Nanobody binder to a DsrE-like protein: what each mutation did

The target is a DsrE-like protein, possibly a single domain of it; proteins of this family are often linked to sulfur metabolism. The binder is a nanobody, and both chains are numbered sequentially from their first residue. All the structures and outcomes described here were computed, not measured, so they are plausible predictions that no experiment has confirmed.

Target sequence: MKLLIRLHTPTEMASYEGCALALTLATFGHEVQLYLDAPVFGFLMQPNSRLQGMIQALELYDMPPAWLPDDVFSGWIAGMLPTDLATQLVLIPEEVNLQVFEQILTF

Starting nanobody sequence: DVQLQASGGGSVQAGGSLRLSCVASQNISSIPQLGWYRQVPGSQRERVALINRDTTYYAGSVEGRFTISRDNAKNSIYLQMNNLKPEDSAVYYCRAYSYGIYWGQGTQVTVSS

Backbone model:
């Protein structure tokens, strides 16, 4: 199953739960893509937040980098992050067709 | 799907150089991330070098000694490894992210003191 997990709710626990579900689904062999929307960027920027810890771990679980919105602000945020986080984030590619996802789950 | 073919490994004395190559089955110009990872038996695979958009990242242990590059016309990425040390001995894997994670088969690098 090909799934998109969107983090949108501006609470640390919602974004943590979304990431935990993404890792769990990937462990069961699903194709899982994370998308971090602007409301959670405060937690992404917060040192030692649960969200930072989960994003740093994507590579360990052989998961794709998480998407950020393709805009100037998201690019600036990514440019401010340490290497271990920046390597786990990409601006969403322009050619992405969201209809390829069988499910989209928002947290 | 992206198929990746890694080559260029071998044995070399400490202080020597090697160049790893990885050829992709499709045009790499639009691939968001391309990189090299390495693994020794019993350890986790670690990131060595990565091209993310227009930015390159290196592991601290290889910075200044290794250079990642890409040649879009040849659908290839490279890892130039200079001043090699015994602790660089590992199986090196190329990796691409393009709507999914794809790995090459790996190439052995052995550095003897």
């Amino acid at each position: 199953m090909k799934l998109l997990i969107r983090l949108h709710t501006p609470t640390e626990m919602a974004s943590y739960e979304g990431c935990a579900l993404a890792l769990t689904l990937a462990t069961f062999g699903h194709e899982v893509q994370l998308y971090l929307d602007a409301p959670v960027f405060g937690f992404l920027m917060q040192p030692n937040s649960r969200l930072q810890g989960m994003i740093q771990a994507l590579e360990l679980y052989d998961m794709p980098p998480a998407w950020l919105p393709d805009d100037v602000f998201s690019g600036w945020i990514a440019g401010m992050l340490p290497t271990d986080l920046a390597t786990q984030l990409v601006l969403i590619p322009e050619e992405v067709n969201l209809q390829v996802f069988e499910q989209i789950l928002t947290f | 799907d992206v198929q990746l073919q890694a080559s260029g490994g071998g044995s070399v004395q400490a202080g020597g150089s090697l160049r790893l190559s990885c050829v992709a089955s499709q045009n790499i110009s639009s691939i968001p991330q391309l990189g090299w990872y390495r693994q020794v038996p019993g350890s986790q695979r670690e990131r060595v070098a990565l091209i993310n958009r227009d930015t390159t990242y290196y592991a601290g242990s290889v910075e200044g000694r290794f250079t990642i590059s890409r040649d879009n016309a040849k659908n290839s990425i490279y890892l130039q490894m200079n001043n090699l040390k015994p602790e660089d001995s590992a199986v090196y894997y190329c990796r691409a992210y393009s709507y999914g994670i794809y790995w090459g088969q790996g190439t052995q690098v052995t550095v003897s003191s």

The site combines helix residues such as the target's E59, T83 and T87, the strand L89 to L91, and the loop from D62 to P65, with P93 nearby. Much of it is nonpolar, but E59 and D84 add negative charge. In the starting model, the binder's P32 and Q33 (CDR1), L50, N52, R53 and Y57 (CDR2), and Y97, Y99 and I101 (CDR3) all met this surface, helped by Y37 and R47 from the framework.

The first round combined N52A and Y57W, both in CDR2. N52 had hydrogen-bonded to the target's backbone at A86 and L89, while Y57 lay against T83, A86 and T87. Judged against the best design so far, the pair was predicted to confer greatly diminished binding, and the starting design was kept. The model gave no reliable placement for the variant, so its new contacts can't be read. Alanine cannot replace asparagine's side-chain hydrogen bonds, which may have contributed, but the two mutations were not separated.

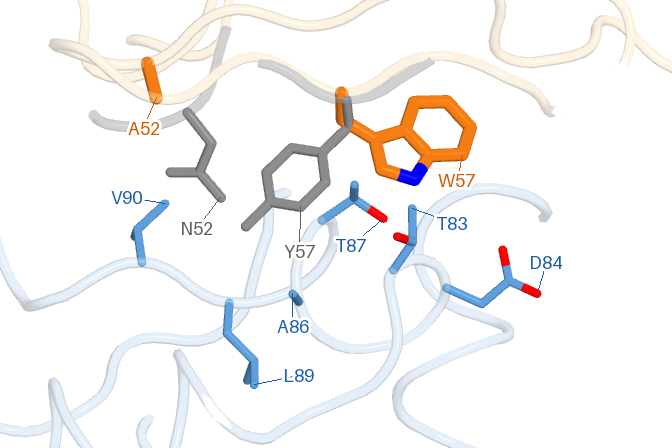
Close-up of N52A and Y57W laid onto the earlier design's pose, with the old side chains gray, the new ones orange and target residues including T83, A86, T87 and L89 blue. Each close-up shows one of several predicted models, with close polar atoms joined by dashes; the text counts only contacts that most of the models share.

The second round tested Y99F in CDR3, where Y99 rested against the target's V96. The Y99F variant was a keeper, predicted to bind the target better, and it became the best design so far. F99 still rested against V96. The likely reason is that losing a polar hydroxyl suits a contact with a greasy valine.

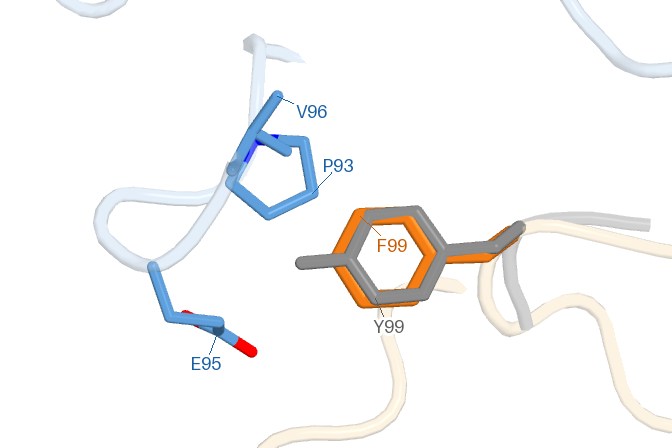
Close-up of Y99F with the target's P93, E95 and V96.

The third round paired I28V in CDR1 with T56I in CDR2; neither original residue had a steady contact with the target. In this variant the predicted interaction was preserved at about the same strength, and the mutations were not carried forward. V28 and I56 also made no steady contact, though Q33 lost its touch on V90. Side chains that don't reach the target would be expected to matter little.

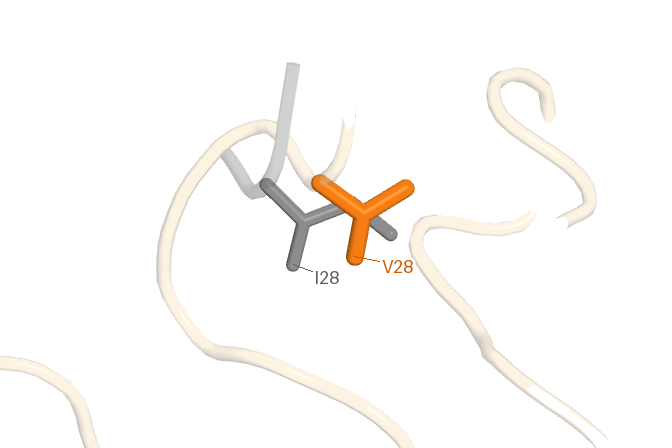
Close-up of I28V, with no target residue near enough to be drawn.

The fourth round tested S98Y in CDR3, where S98 had no steady contact with the target. When S98Y was introduced into the best design so far, predicted binding held about steady, and the design was left unchanged. Y98 found no steady contact either, although the binder's R47 now also lay against E59. The larger aromatic side chain probably had nothing firm to hold in this pose.

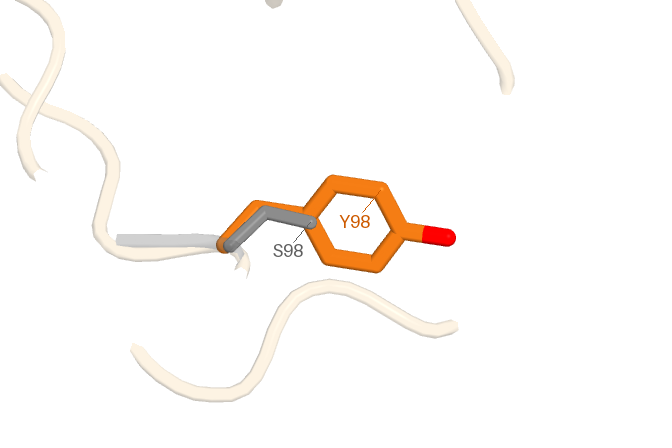
Close-up of S98Y, with no target residue near enough to be drawn.

The fifth round tested L50F in CDR2, where L50 sat against the target's T87. For the L50F variant, predicted affinity relative to the best design so far fell steeply, and L50 stayed. No dependable pose came out of the model. Phenylalanine is bulkier than leucine, so there may be little spare room here.

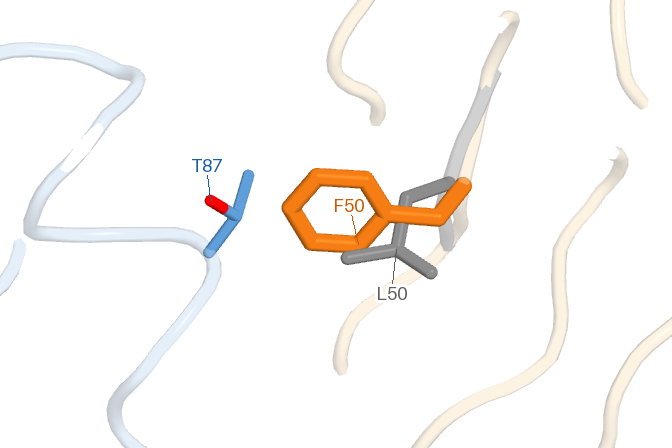
Close-up of L50F laid onto the earlier design's pose, with the target's T87.

The sixth round joined Y97F and I101N, both in CDR3. Y97 had hydrogen-bonded to the target's Q33 and W67 and lain against P64 and P65; I101 had touched P64. Applied to the best design so far, the pair was predicted to disfavor binding strongly, and it was dropped. The complex was not placed with any certainty. Phenylalanine lacks the hydroxyl needed for Y97's side-chain hydrogen bonds, but the polar asparagine could equally have done the harm.

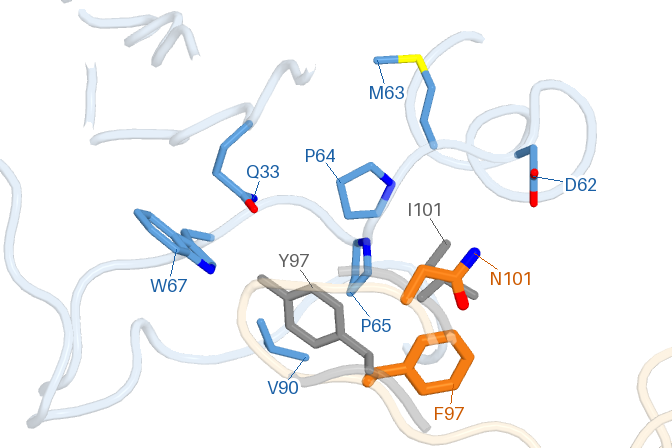
Close-up of Y97F and I101N laid onto the earlier design's pose, with target residues including Q33, P64, P65 and W67.

The seventh round tested Y57F on its own. Y57 lay against the target's T83, A86 and T87. Judged against the best design so far, Y57F was predicted to confer diminished binding, so the tyrosine stayed. F57 touched the same three residues. Only the hydroxyl was gone, which suggests that it helps, but the contacts don't show how.

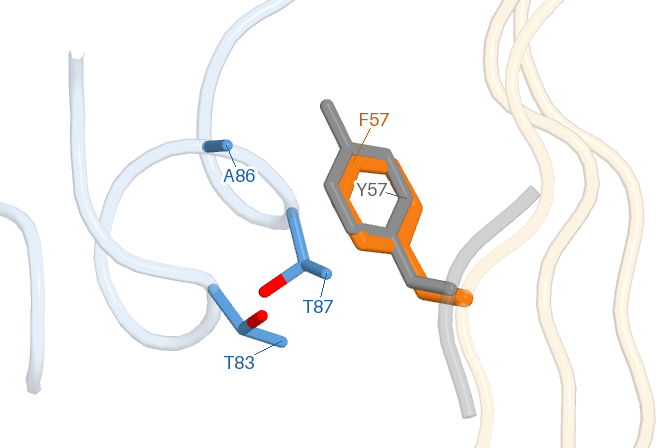
Close-up of Y57F with the target's T83, A86 and T87.

The eighth round combined S30D in CDR1 with N52T in CDR2. S30 only grazed the target's E95, while N52 hydrogen-bonded to the backbone of A86 and L89. The S30D and N52T variant was a drop, predicted to bind the target far worse. The model could not settle where it sat. An aspartate near E95 would set two negative charges close together, a possible cause, though N52T may be as much to blame.

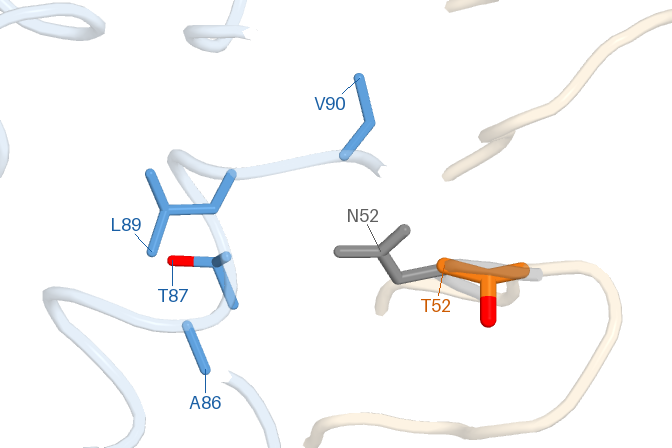
Close-up of N52T laid onto the earlier design's pose, with the target's A86, T87, L89 and V90.

The ninth round tested R53V in CDR2. R53 formed a salt bridge with the target's D70 and lay against L91. In the R53V variant the predicted interaction with the target was weakened, and R53 was retained. V53 kept no steady contact. Valine is shorter and uncharged, so it cannot pair with D70, which probably explains the loss.

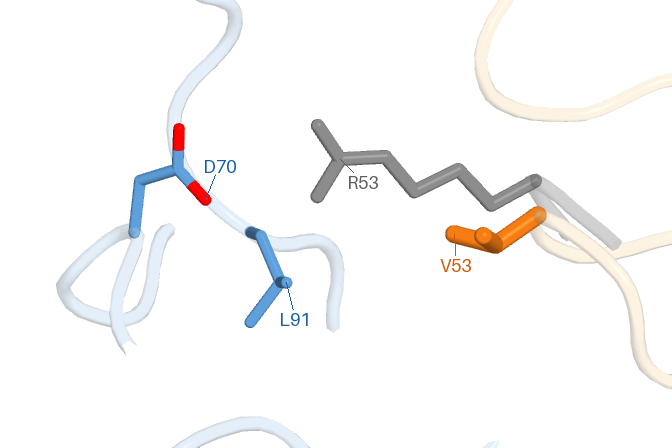
Close-up of R53V with the target's D70 and L91.

The tenth round joined R53K to Y97I. R53 held D70 and L91 as before, and Y97 held Q33, W67, P64 and P65. When the pair was introduced into the best design so far, predicted binding declined sharply, and neither mutation was kept. No usable pose was obtained. Isoleucine's side chain cannot hydrogen-bond as tyrosine's did, a likely factor, but the share due to R53K is unknown.

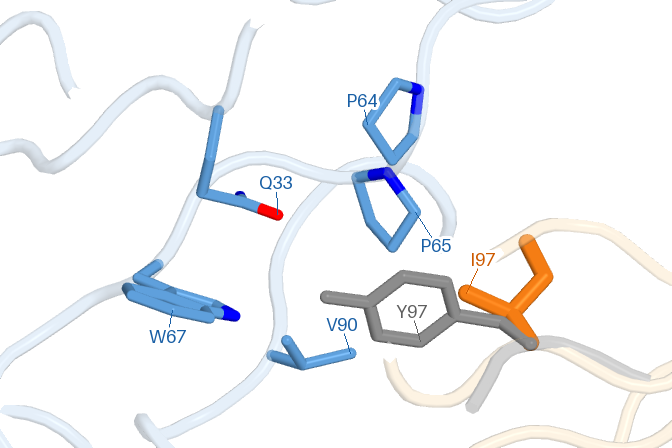
Close-up of Y97I laid onto the earlier design's pose, with target residues including Q33, P64, P65 and W67.

The eleventh round combined Y57H with F99Y, which put back the original tyrosine in CDR3. Y57 touched T83, A86 and T87, and F99 touched V96. For this variant, predicted affinity relative to the best design so far fell, and the pair was set aside. H57 kept only T87. Y99 gained a hydrogen bond to the backbone of E95, but I101 lost P64. The smaller, more polar histidine may cover the site less well, though the two changes can't be told apart.

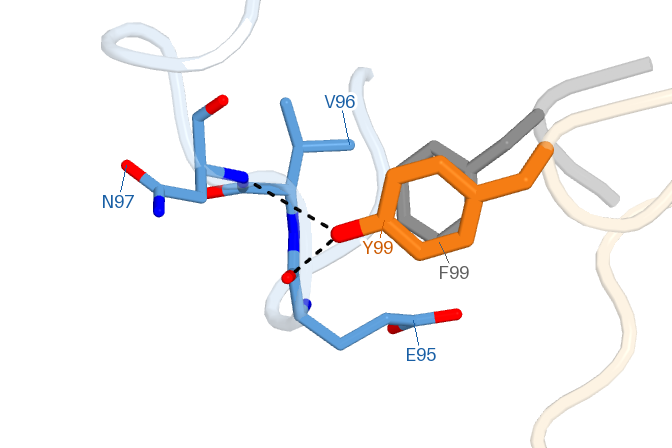
Close-up of F99Y with the target's E95, V96 and N97.

The twelfth round paired L50N with F99M. L50 sat against T87 and F99 against V96. Applied to the best design so far, the pair was predicted to disfavor binding strongly, and both original residues stayed. The model offered no trustworthy arrangement. Asparagine is polar where leucine is greasy, which may have hurt, but F99M was never tested apart from it.

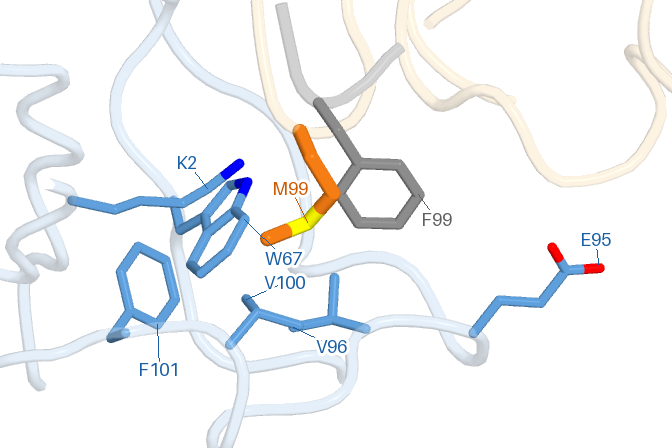
Close-up of F99M with target residues including K2, W67, E95 and V96.

The thirteenth round joined L50M to Y97L. L50 touched T87, and Y97 kept its hydrogen bonds to Q33 and W67 and its contacts with P64 and P65. Judged against the best design so far, the pair was predicted to confer greatly diminished binding, and it was rejected. The pose was too uncertain to interpret. Leucine at 97 has no side-chain group for hydrogen bonding, a plausible cause, with L50M's part unresolved.

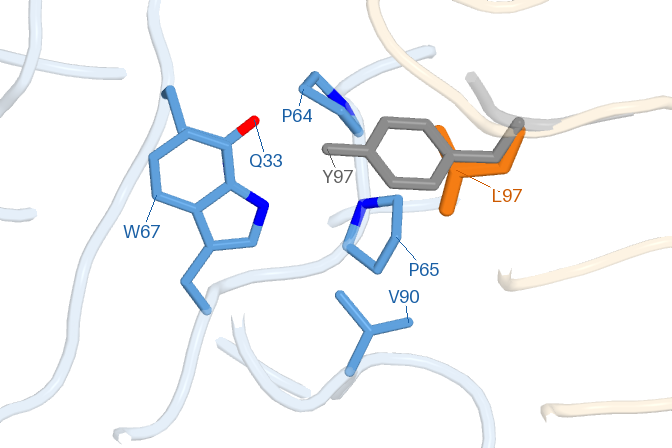
Close-up of Y97L laid onto the earlier design's pose, with target residues including Q33, P64, P65 and W67.

The fourteenth round tested I101F in CDR3, where I101 touched P64. The I101F variant was a drop, predicted to bind the target worse. F101 reached more of the target, touching M63, P64 and P65, but the binder's Q33 lost P65. The bulkier ring may have disturbed its surroundings, so wider contact did not mean a better prediction.

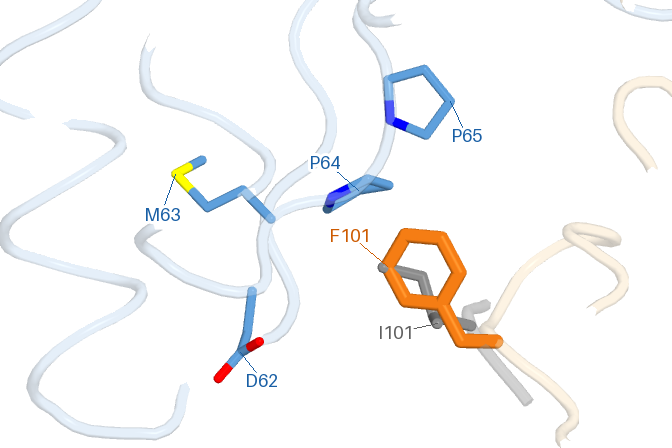
Close-up of I101F with the target's D62, M63, P64 and P65.

The fifteenth round tested P32I in CDR1, where P32 touched the target's V90. In the P32I variant the predicted interaction was strengthened, and it became the best design so far. I32 touched both V90 and P93. F99 also reached P93, and R47 reached E59. R53 exchanged its D70 salt bridge and L91 packing for a hydrogen bond to L91's backbone, and Y97 lost its bond to Q33. The likely gain is a greasy side chain meeting more of a greasy patch.

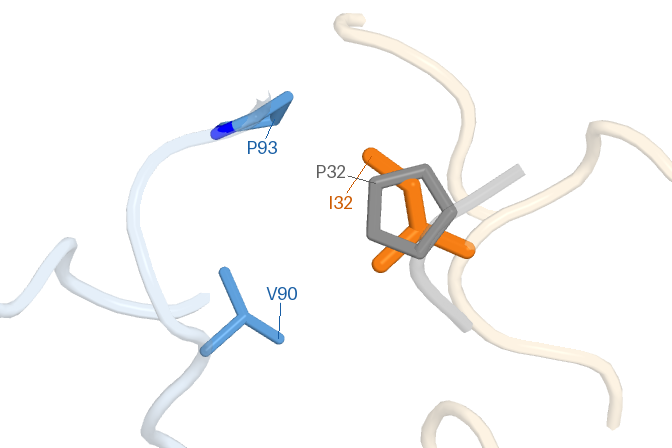
Close-up of P32I with the target's V90 and P93.

The sixteenth round combined R53K and Y57L. R53 now hydrogen-bonded to the backbone of L91, and Y57 lay against T83, A86 and T87. When the pair was introduced into the best design so far, predicted binding declined severely, and both residues were left as they were. No convincing pose was found. Leucine lacks tyrosine's aromatic ring and hydroxyl, which may matter, but R53K clouds the reading.

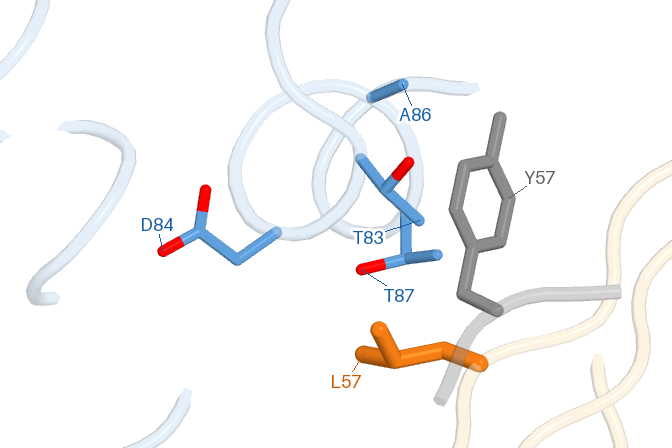
Close-up of Y57L with the target's T83, D84, A86 and T87.

The seventeenth round joined Y97R and S98Y. Y97 touched P64 and P65 and hydrogen-bonded to W67; S98 had no steady contact. For this variant, predicted affinity relative to the best design so far rose, and both mutations were carried forward. The pose shifted. R97 formed a salt bridge with E59, hydrogen-bonded to Q88 and to the backbone of M63 and T87, and kept P64 and P65. Y98 only skimmed the loop and K2. Arginine's positive charge suits E59 and probably helped, though S98Y came with it.

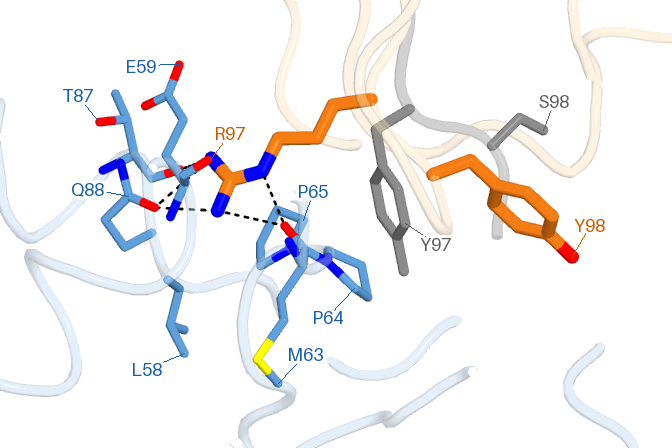
Close-up of Y97R and S98Y with target residues including E59, M63, P64, T87 and Q88.

The eighteenth round tested N52V. In the shifted pose, N52 hydrogen-bonded to the backbone of L89 and touched V90. Applied to the best design so far, N52V was predicted to disfavor binding, and N52 stayed. V52 kept V90 but lost the hydrogen bond, which valine's side chain cannot make. I32 also lost P65 and V90, and R97 lost its bond to T87's backbone.

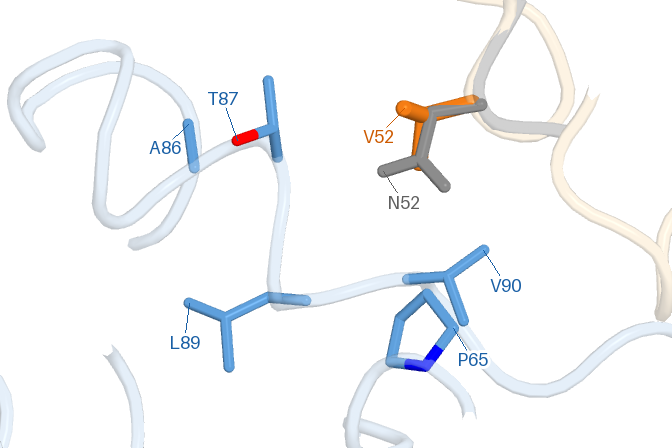
Close-up of N52V with target residues including A86, T87, L89 and V90.

The overall best was therefore the design from the seventeenth round, carrying P32I, Y97R, S98Y and Y99F. It was predicted to bind far better than the starting design, with a confidently modelled interface.

Final nanobody sequence: DVQLQASGGGSVQAGGSLRLSCVASQNISSIIQLGWYRQVPGSQRERVALINRDTTYYAGSVEGRFTISRDNAKNSIYLQMNNLKPEDSAVYYCRARYFGIYWGQGTQVTVSS

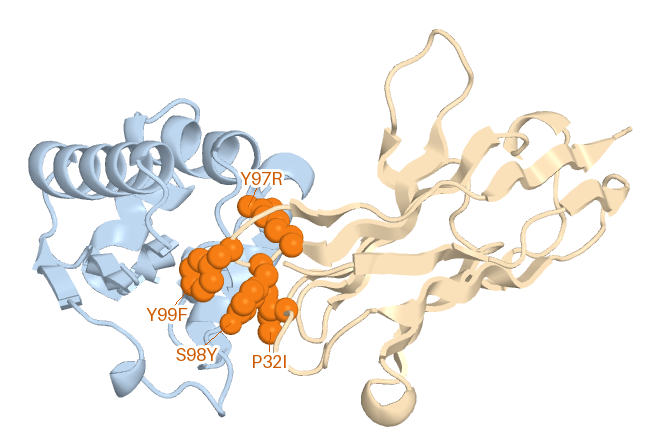
The whole final complex, with the target pale blue, the binder pale orange and the side chains that differ from the start shown as orange spheres.

Taken together, the predictions favor a binder that covers the target's greasy strand and proline-rich loop while answering its acidic residues. At 32, isoleucine was preferred to proline, reaching V90, P93 and finally P65. At 50, leucine against T87 is the safest choice: phenylalanine alone cost a great deal, and asparagine and methionine failed in pairs. At 52, asparagine's hydrogen bond to the strand backbone looks valuable; valine alone was worse, and alanine and threonine failed only in company. At 53, a long, positively charged arginine can reach D70 and the strand, whereas valine lost both; lysine remains unresolved. At 57, tyrosine is favored, since even phenylalanine was worse.

In CDR3, the predictions favor a side chain at 97 that can hydrogen-bond, ideally an arginine that also pairs with E59, as R95 does in the final model. That gain arrived with S98Y, which was neutral alone in an earlier design. Phenylalanine suits 99, where it finally spanned K2, E31, V32, Q33 and P64, and isoleucine suits 101 better than the bulkier phenylalanine. The things to avoid are extra bulk at 50 and 101, loss of hydrogen bonding at 52, and loss of charge at 53. Adding negative charge near E95 also looks unwise, though that was never tested alone.